Design review of a nanobody against an archaeal AsnC/Lrp protein

The target was an archaeal protein containing the ligand binding domain of the AsnC/Lrp transcription regulators. Its site comprised a helix bearing both nonpolar and acidic side chains, the neighboring strands and the C-terminal tail.

Target sequence: MVIGITMVKVVHGQERSVYCSIKGKDGILDVYHIFGEYDFFVVLQAEGLVKLSELMENIQETHNVVLARTILVGWDSGLQEHPAAKAQV

Starting nanobody, 125 residues: EVQLQASGGGFVQPGGSLRLSCAASGYTSSRAAIGWFRQAPGKEREFVSAIYGRFLILTYYADSVKGRFTISRDNSKNTVYLQMNSLRAEDTATYYCAPVDATDDNVRLSEYAYWGQGTQVTVSS

The two are predicted to dock like this:
Amino acid sequence: MVIGITMVKVVHGQERSVYCSIKGKDGILDVYHIFGEYDFFVVLQAEGLVKLSELMENIQETHNVVLARTILVGWDSGLQEHPAAKAQV
Amino acid sequence: EVQLQASGGGFVQPGGSLRLSCAASGYTSSRAAIGWFRQAPGKEREFVSAIYGRFLILTYYADSVKGRFTISRDNSKNTVYLQMNSLRAEDTATYYCAPVDATDDNVRLSEYAYWGQGTQVTVSS
Repeated sequence: MVIGITMVKVVHGQERSVYCSIKGKDGILDVYHIFGEYDFFVVLQAEGLVKLSELMENIQETHNVVLARTILVGWDSGLQEHPAAKAQV
Repeated sequence: EVQLQASGGGFVQPGGSLRLSCAASGYTSSRAAIGWFRQAPGKEREFVSAIYGRFLILTYYADSVKGRFTISRDNSKNTVYLQMNSLRAEDTATYYCAPVDATDDNVRLSEYAYWGQGTQVTVSS
């Protein structure tokens, strides 16, 4: 399992709508409303890096999402294999 | 359908560098993965490198090129680059780019891949 932390900026006035859309997606662990340049702090979980990248694409393509930026990618504990992919944030 | 055109090949001495480009026409999907492959005369086509994603970017390298080649993407130009450094005679081949399907552990040519014209890289003293 991999964990991602993603900041999401939404169209002004659409925060509630986007929150509900994101919260309902598979792989979303938590969504926090924050203050600043971004509107939400989203904790993602997926089976691997490719699935996490696909979830990021899905979040970015969500209606009224302006920008989503992953700021951290982590592995679920020290038993994971060494994947061929190298992630860049 | 996506058309991929590789370019930037040439003649270079061992230890030299080249940068290959893979330009997409008709490429509009946010999720396309692009891979580089090469084929030397008398050898089978082999995987070189791949890049996946636009927002969380994943890169893949064959063991023979790790540390020497760097793949990158310019989303504004719909172009993937392969920076090849420390070139060796065994890197001599025709290089192709193509759409790929990727997992964390593997990269495979996509079922609808179109091979464009390759670009020749020749490393010779």

Numbering is sequential along each chain and follows no antibody scheme. All structures and binding changes were computed, and none was measured.

In the starting model, the binder's CDR2 lay along the target helix from Leu49 to Gln60. Binder Arg31 in CDR1 formed a salt bridge with target Glu61, while binder Asp104 in CDR3 hydrogen-bonded to the backbone of target Leu49 and Val50. Each mutant was built from the best design so far, called the parent sequence, and compared with it.

The first mutation, T103F, replaced a CDR3 threonine that only grazed target Val50. Set against the parent sequence, the mutant was predicted to bind less well and was dropped. It could not be placed confidently on the target, so poor accommodation of the ring remained only a possible explanation.

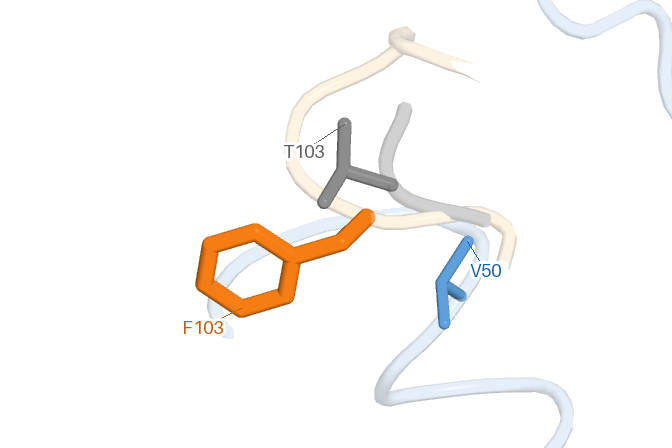
T103F is laid onto the parent's pose near target Val50, with the old side chain gray, the new one orange and the target blue. Each close-up shows one of several predicted models, with close polar atoms joined by dashes; the text goes by what most predictions agree on, which may be fewer bonds.

F55V modified CDR2, where phenylalanine had rested against target Glu57 and Gln60. Predicted affinity rose, and the mutant became the parent sequence. Valine kept those contacts, added target Met56 and Ala68, and made backbone hydrogen bonds to target Glu57 and Thr70. Binder Arg31 also gained a hydrogen bond to target Asn58, and binder Leu58 reached target Ser53. The smaller side chain probably let the loop settle closer between helix and strand.

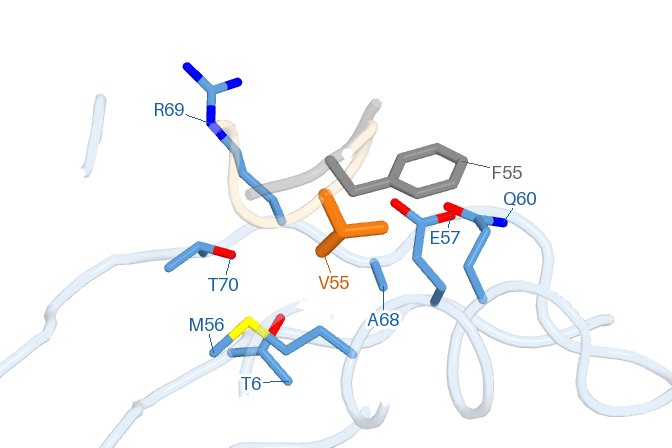
F55V is shown with target Met56, Glu57, Gln60, Ala68 and Thr70.

A102V+N106S changed a CDR3 alanine that brushed target Val50 and an asparagine with no lasting target contact. With both mutations made, binding was expected to be better, and the pair was carried forward. Binder Val102 packed against target Val50, while binder Ser106 lightly touched target Ala84. Fuller nonpolar contact may have helped, but neither mutation was made alone.

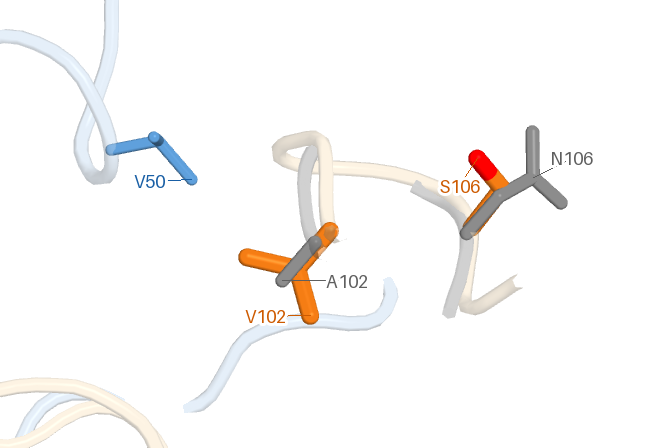
A102V+N106S is shown with target Val50.

I57L exchanged isomers at a CDR2 position that lay against target Gln88 and paired with its backbone. The result was a predicted loss of affinity, and the parent sequence stood. Leucine held no stable target contact. Binder Thr59 also lost its hydrogen bond to the backbone of target Lys86, and binder Tyr60 left target Ala84. Isoleucine branches at its beta carbon and favors an extended backbone, which may have kept this segment aligned with the target's tail.

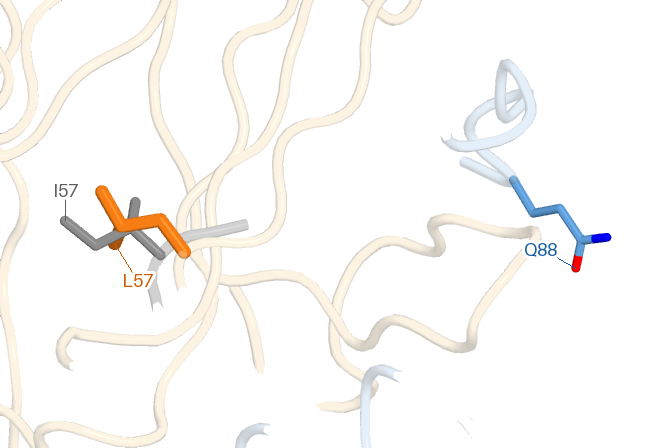
I57L is shown beside target Gln88.

L58Y replaced a CDR2 leucine seated among target Leu49, Val50, Ser53 and Ala87. The computed effect on binding was a large reduction, so leucine stayed. No reliable arrangement of the complex emerged. A long, rigid ring with a polar tip plausibly suited this mostly nonpolar patch poorly.

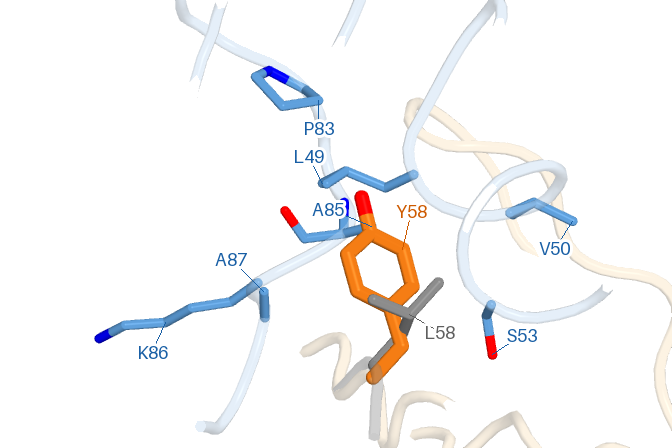
L58Y is laid onto the parent's pose among target Leu49, Val50, Ser53 and Ala87.

R31I+L56H altered CDR1 and CDR2 together. Binder Arg31 had lain against target Glu57, hydrogen-bonded to Asn58 and paired with the charge of Glu61. Binder Leu56 had contacted target Leu52, Ser53, Met56 and Val73, with a backbone hydrogen bond to that serine. Modelled binding was far inferior to that of the parent sequence, and the pair was discarded. The pose was uncertain. Removing a positive charge beside acidic residues and putting a polar ring in a nonpolar pocket could each have been costly.

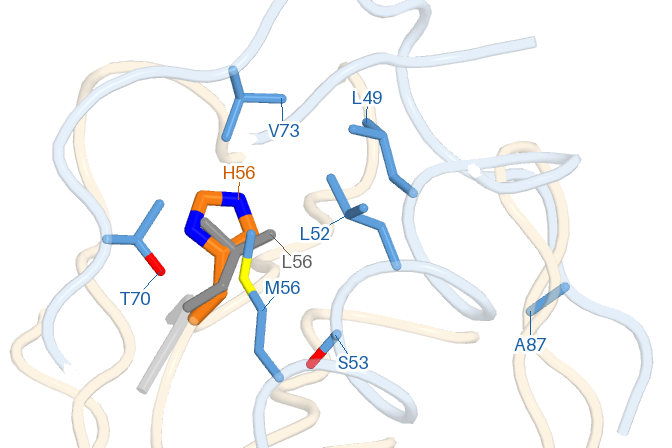
L56H is shown with target Leu52, Ser53, Met56 and Val73.

T28I modified a CDR1 threonine that had no persistent contact with the target. Predicted affinity held about steady, and the parent sequence was retained. Isoleucine did not engage the target either, consistent with a position outside the interface.

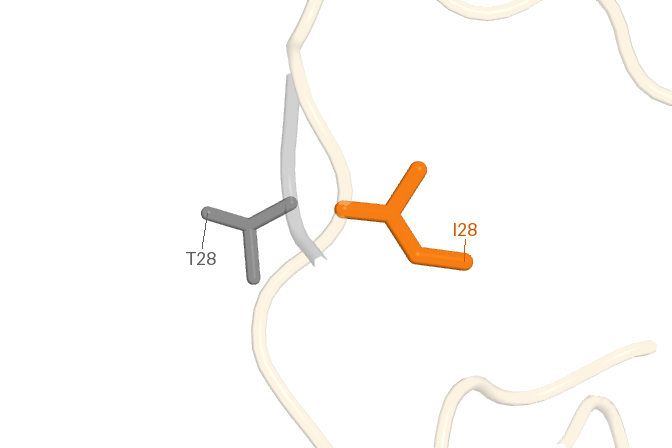
T28I is shown with no target residue near enough to draw.

I57Y+T103N replaced the binder isoleucine paired with target Gln88 and the CDR3 threonine at the edge of target Val50. With these mutations, binding was expected to be much poorer, and neither was kept. Tyrosine still leaned on target Gln88 but lost the backbone pairing, while asparagine only skimmed target Val50. Other contacts rearranged, with binder Arg31 gaining a salt bridge to target Glu57 and losing its bond to Asn58. The lost pairing echoed I57L, although T103N may have contributed.

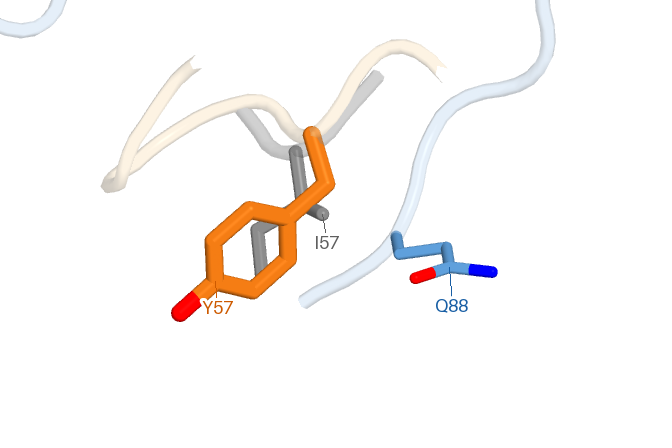
I57Y is shown beside target Gln88.

T28I+A32V changed two CDR1 residues, neither in regular contact with the target. The mutant gave a predicted affinity gain and became the parent sequence. Both new side chains also stayed clear of the target. Elsewhere, binder Tyr52 exchanged packing against target Glu54 for a hydrogen bond, binder Arg54 gained a salt bridge to target Glu57, and binder Leu56 reached target Ala87. Binder Arg54 and Val55 lost their backbone bonds to target Glu57. Since T28I alone had been neutral, the gain pointed to A32V, by itself or in combination, perhaps through a change in how the binder's loops were supported.

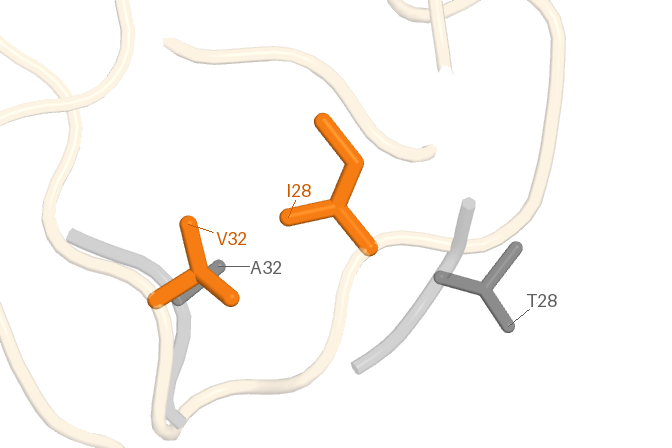
T28I+A32V is shown with no target residue within drawing range.

V55I+V102A enlarged one binder valine and restored the other to alanine. The first had contacted target Met56, Gln60 and Ala68, with a backbone bond to Thr70, while the second by now only grazed target Val50. The predicted effect was a large reduction in binding, so both valines stayed. Isoleucine kept the old contacts and added target Glu57, and alanine still grazed target Val50. However, binder Leu56 lost target Ala87 and binder Leu58 lost target Ser53. Extra bulk may have displaced these neighbors, but the local contacts did not explain the size of the loss or separate the mutations.

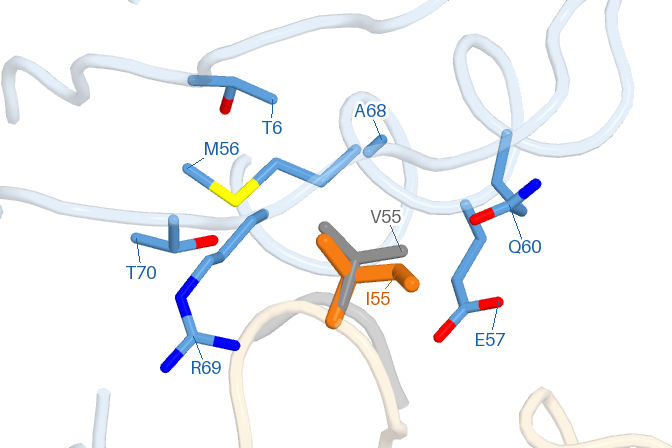
V55I is shown with target Met56, Glu57, Gln60, Ala68 and Thr70.

S30N+L58F replaced a CDR1 serine hydrogen-bonded to target Glu57 and the binder leucine against target Leu49, Val50, Ser53 and Ala87. Compared with the parent sequence, the mutant was predicted to bind far less well and was set aside. Asparagine lost the hydrogen bond, and phenylalanine kept the helix contacts but lost target Ala87. Binder Arg31 also lost contacts with target Glu57 and Asn58, although binder Arg54 gained a salt bridge to target Glu61. As with L58Y, a ring may have fitted poorly between helix and tail, though S30N could also have been responsible.

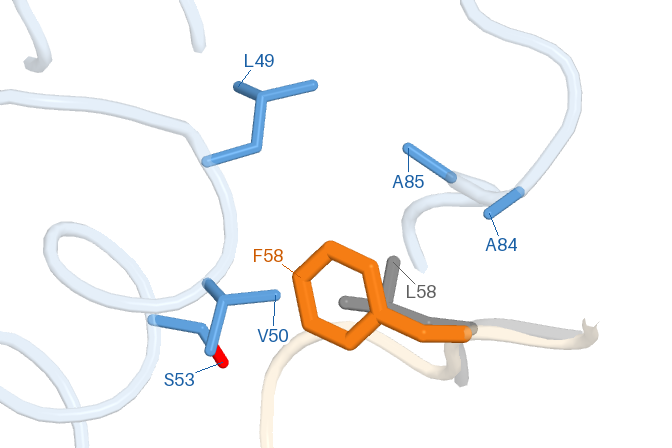
L58F is shown near target Leu49, Val50 and Ser53, with the parent binder laid onto the mutant's pose.

L56A shortened the binder leucine that sat among target Leu52, Ser53, Met56, Val73 and Ala87. Predicted affinity fell sharply, and the mutation was rejected. Alanine retained only its packing and backbone bond with target Ser53. The binder shifted, its Ile57 and Thr59 lost their backbone pairing with target Gln88 and Lys86, and its Leu58 left target Ala87. This single mutation suggested that leucine both filled the pocket and positioned the adjoining strand against the tail.

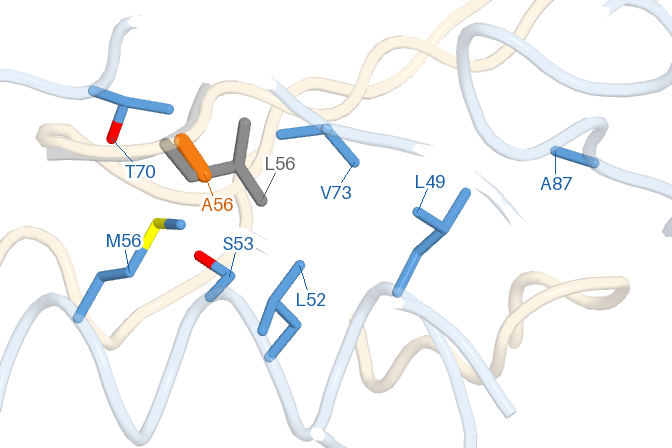
L56A is shown with target Leu52, Ser53, Met56, Val73 and Ala87.

S30N+I57F changed the binder serine bonded to target Glu57 and the isoleucine paired with target Gln88. With both in place, binding was expected to be far poorer, and the parent sequence stood. Asparagine made only slight contact with target Glu57. Phenylalanine lay against target Ala87 and Gln88 without the backbone pairing, while binder Leu56 and Leu58 both lost target Ala87. The ring may have disturbed the tail, but S30N was never isolated, so its share was unknown.

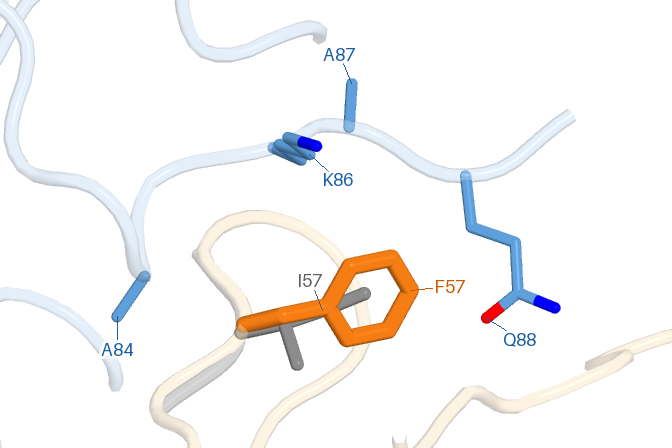
I57F is shown with target Ala84, Lys86, Ala87 and Gln88.

R31V+L58A shortened the binder arginine engaging target Glu57, Asn58 and Glu61, and the leucine covering target Leu49, Val50, Ser53 and Ala87. The computed effect was a large drop in binding, and the pair was dropped. The complex was too uncertain for its contacts to be read. Loss of the charge pairing, of the nonpolar packing, or of both was a reasonable explanation.

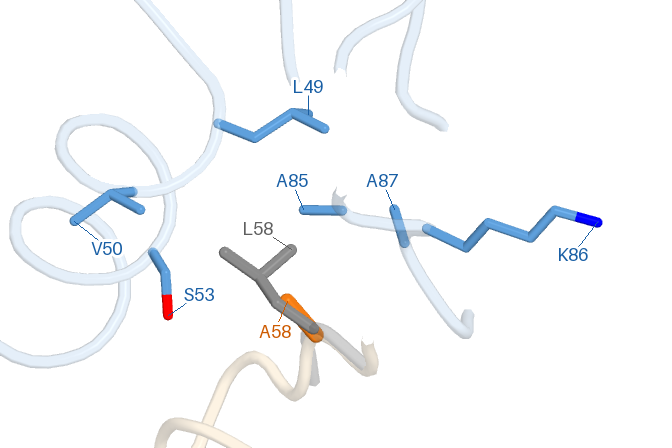
L58A is laid onto the parent's pose near target Leu49, Val50, Ser53 and Ala87.

L56W+D105N replaced the binder leucine in the pocket around target Leu52, Met56 and Val73, and a CDR3 aspartate that brushed target Pro83 and Ala84. Modelled binding was far inferior to that of the parent sequence, which was kept. Tryptophan held on to target Ser53, Met56 and Val73 and reached Thr70, but lost Leu52 and Ala87. Asparagine made no lasting contact. Binder Val55 lost its backbone bond to target Thr70, and binder Leu58 lost target Ser53 and Ala87. The indole was probably too large for the pocket, although D105N could not be excluded.

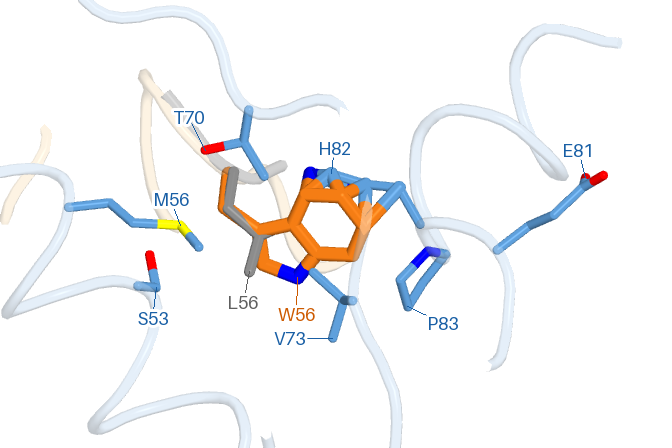
L56W is shown with target Ser53, Met56, Thr70 and Val73.

G53W modified a CDR2 glycine that lay just within reach of target Ser53. Predicted affinity fell, and glycine was retained. Tryptophan found no stable target contact, and the binder moved. New polar contacts formed with target Ser53 and Glu57, but binder Ser30 and Arg31 lost their hydrogen bonds to target Glu57 and Asn58, respectively. Glycine may have allowed a close approach or a loop shape that tryptophan could not.

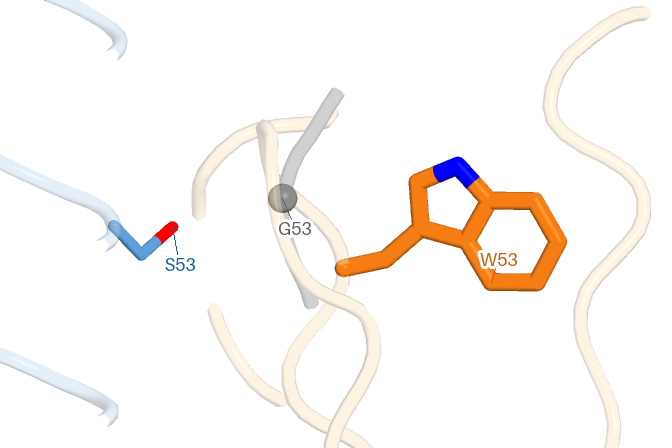
G53W is shown beside target Ser53.

The best design overall carried T28I+A32V+F55V+A102V+N106S. It was predicted to bind far better than the starting nanobody, and its interface was modelled with confidence.

Final sequence: EVQLQASGGGFVQPGGSLRLSCAASGYISSRVAIGWFRQAPGKEREFVSAIYGRVLILTYYADSVKGRFTISRDNSKNTVYLQMNSLRAEDTATYYCAPVDVTDDSVRLSEYAYWGQGTQVTVSS

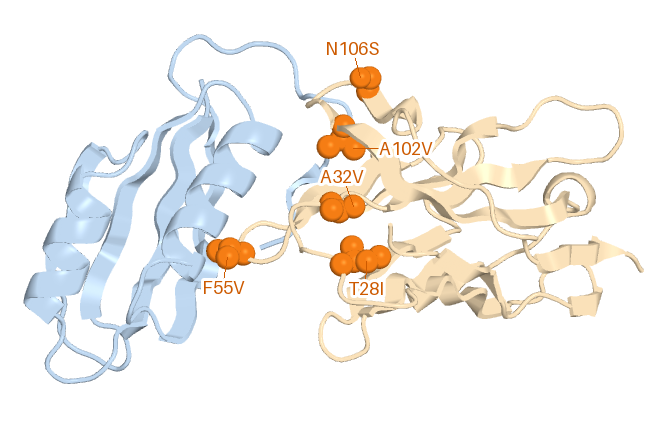
The final complex is shown with the target pale blue, the binder pale orange and the side chains that differ from the start as orange spheres.

Taken together, the predictions favored an interface carried by closely sized aliphatic residues in CDR2. Binder Val55 suited the space by target Met56, Gln60 and Ala68, binder Leu56 filled the pocket around target Leu52 and Val73, and binder Leu58 bridged target Leu49 and Val50 to Ala87. The beta-branched binder residues Ile57 and Thr59 paired with the backbone of the target's tail.

Around that core, the favored design met the helix with polar groups. Binder Ser30, Arg31, Tyr52 and Arg54 offered hydrogen bond donors and positive charge to target Glu54, Glu57, Asn58 and Glu61, and binder Asp104 accepted backbone hydrogen bonds at the start of the helix, though none of these was varied alone. Valines at binder positions 32 and 102 each belonged to a favorable pair. The predictions disfavored shrinking binder Leu56, replacing Ile57 even with leucine, and placing aromatic rings at binder positions 53, 55, 58 or 103. On the weaker evidence of paired mutations, they also disfavored rings at binder positions 56 and 57, isoleucine at 55, and the loss of Ser30 or Arg31.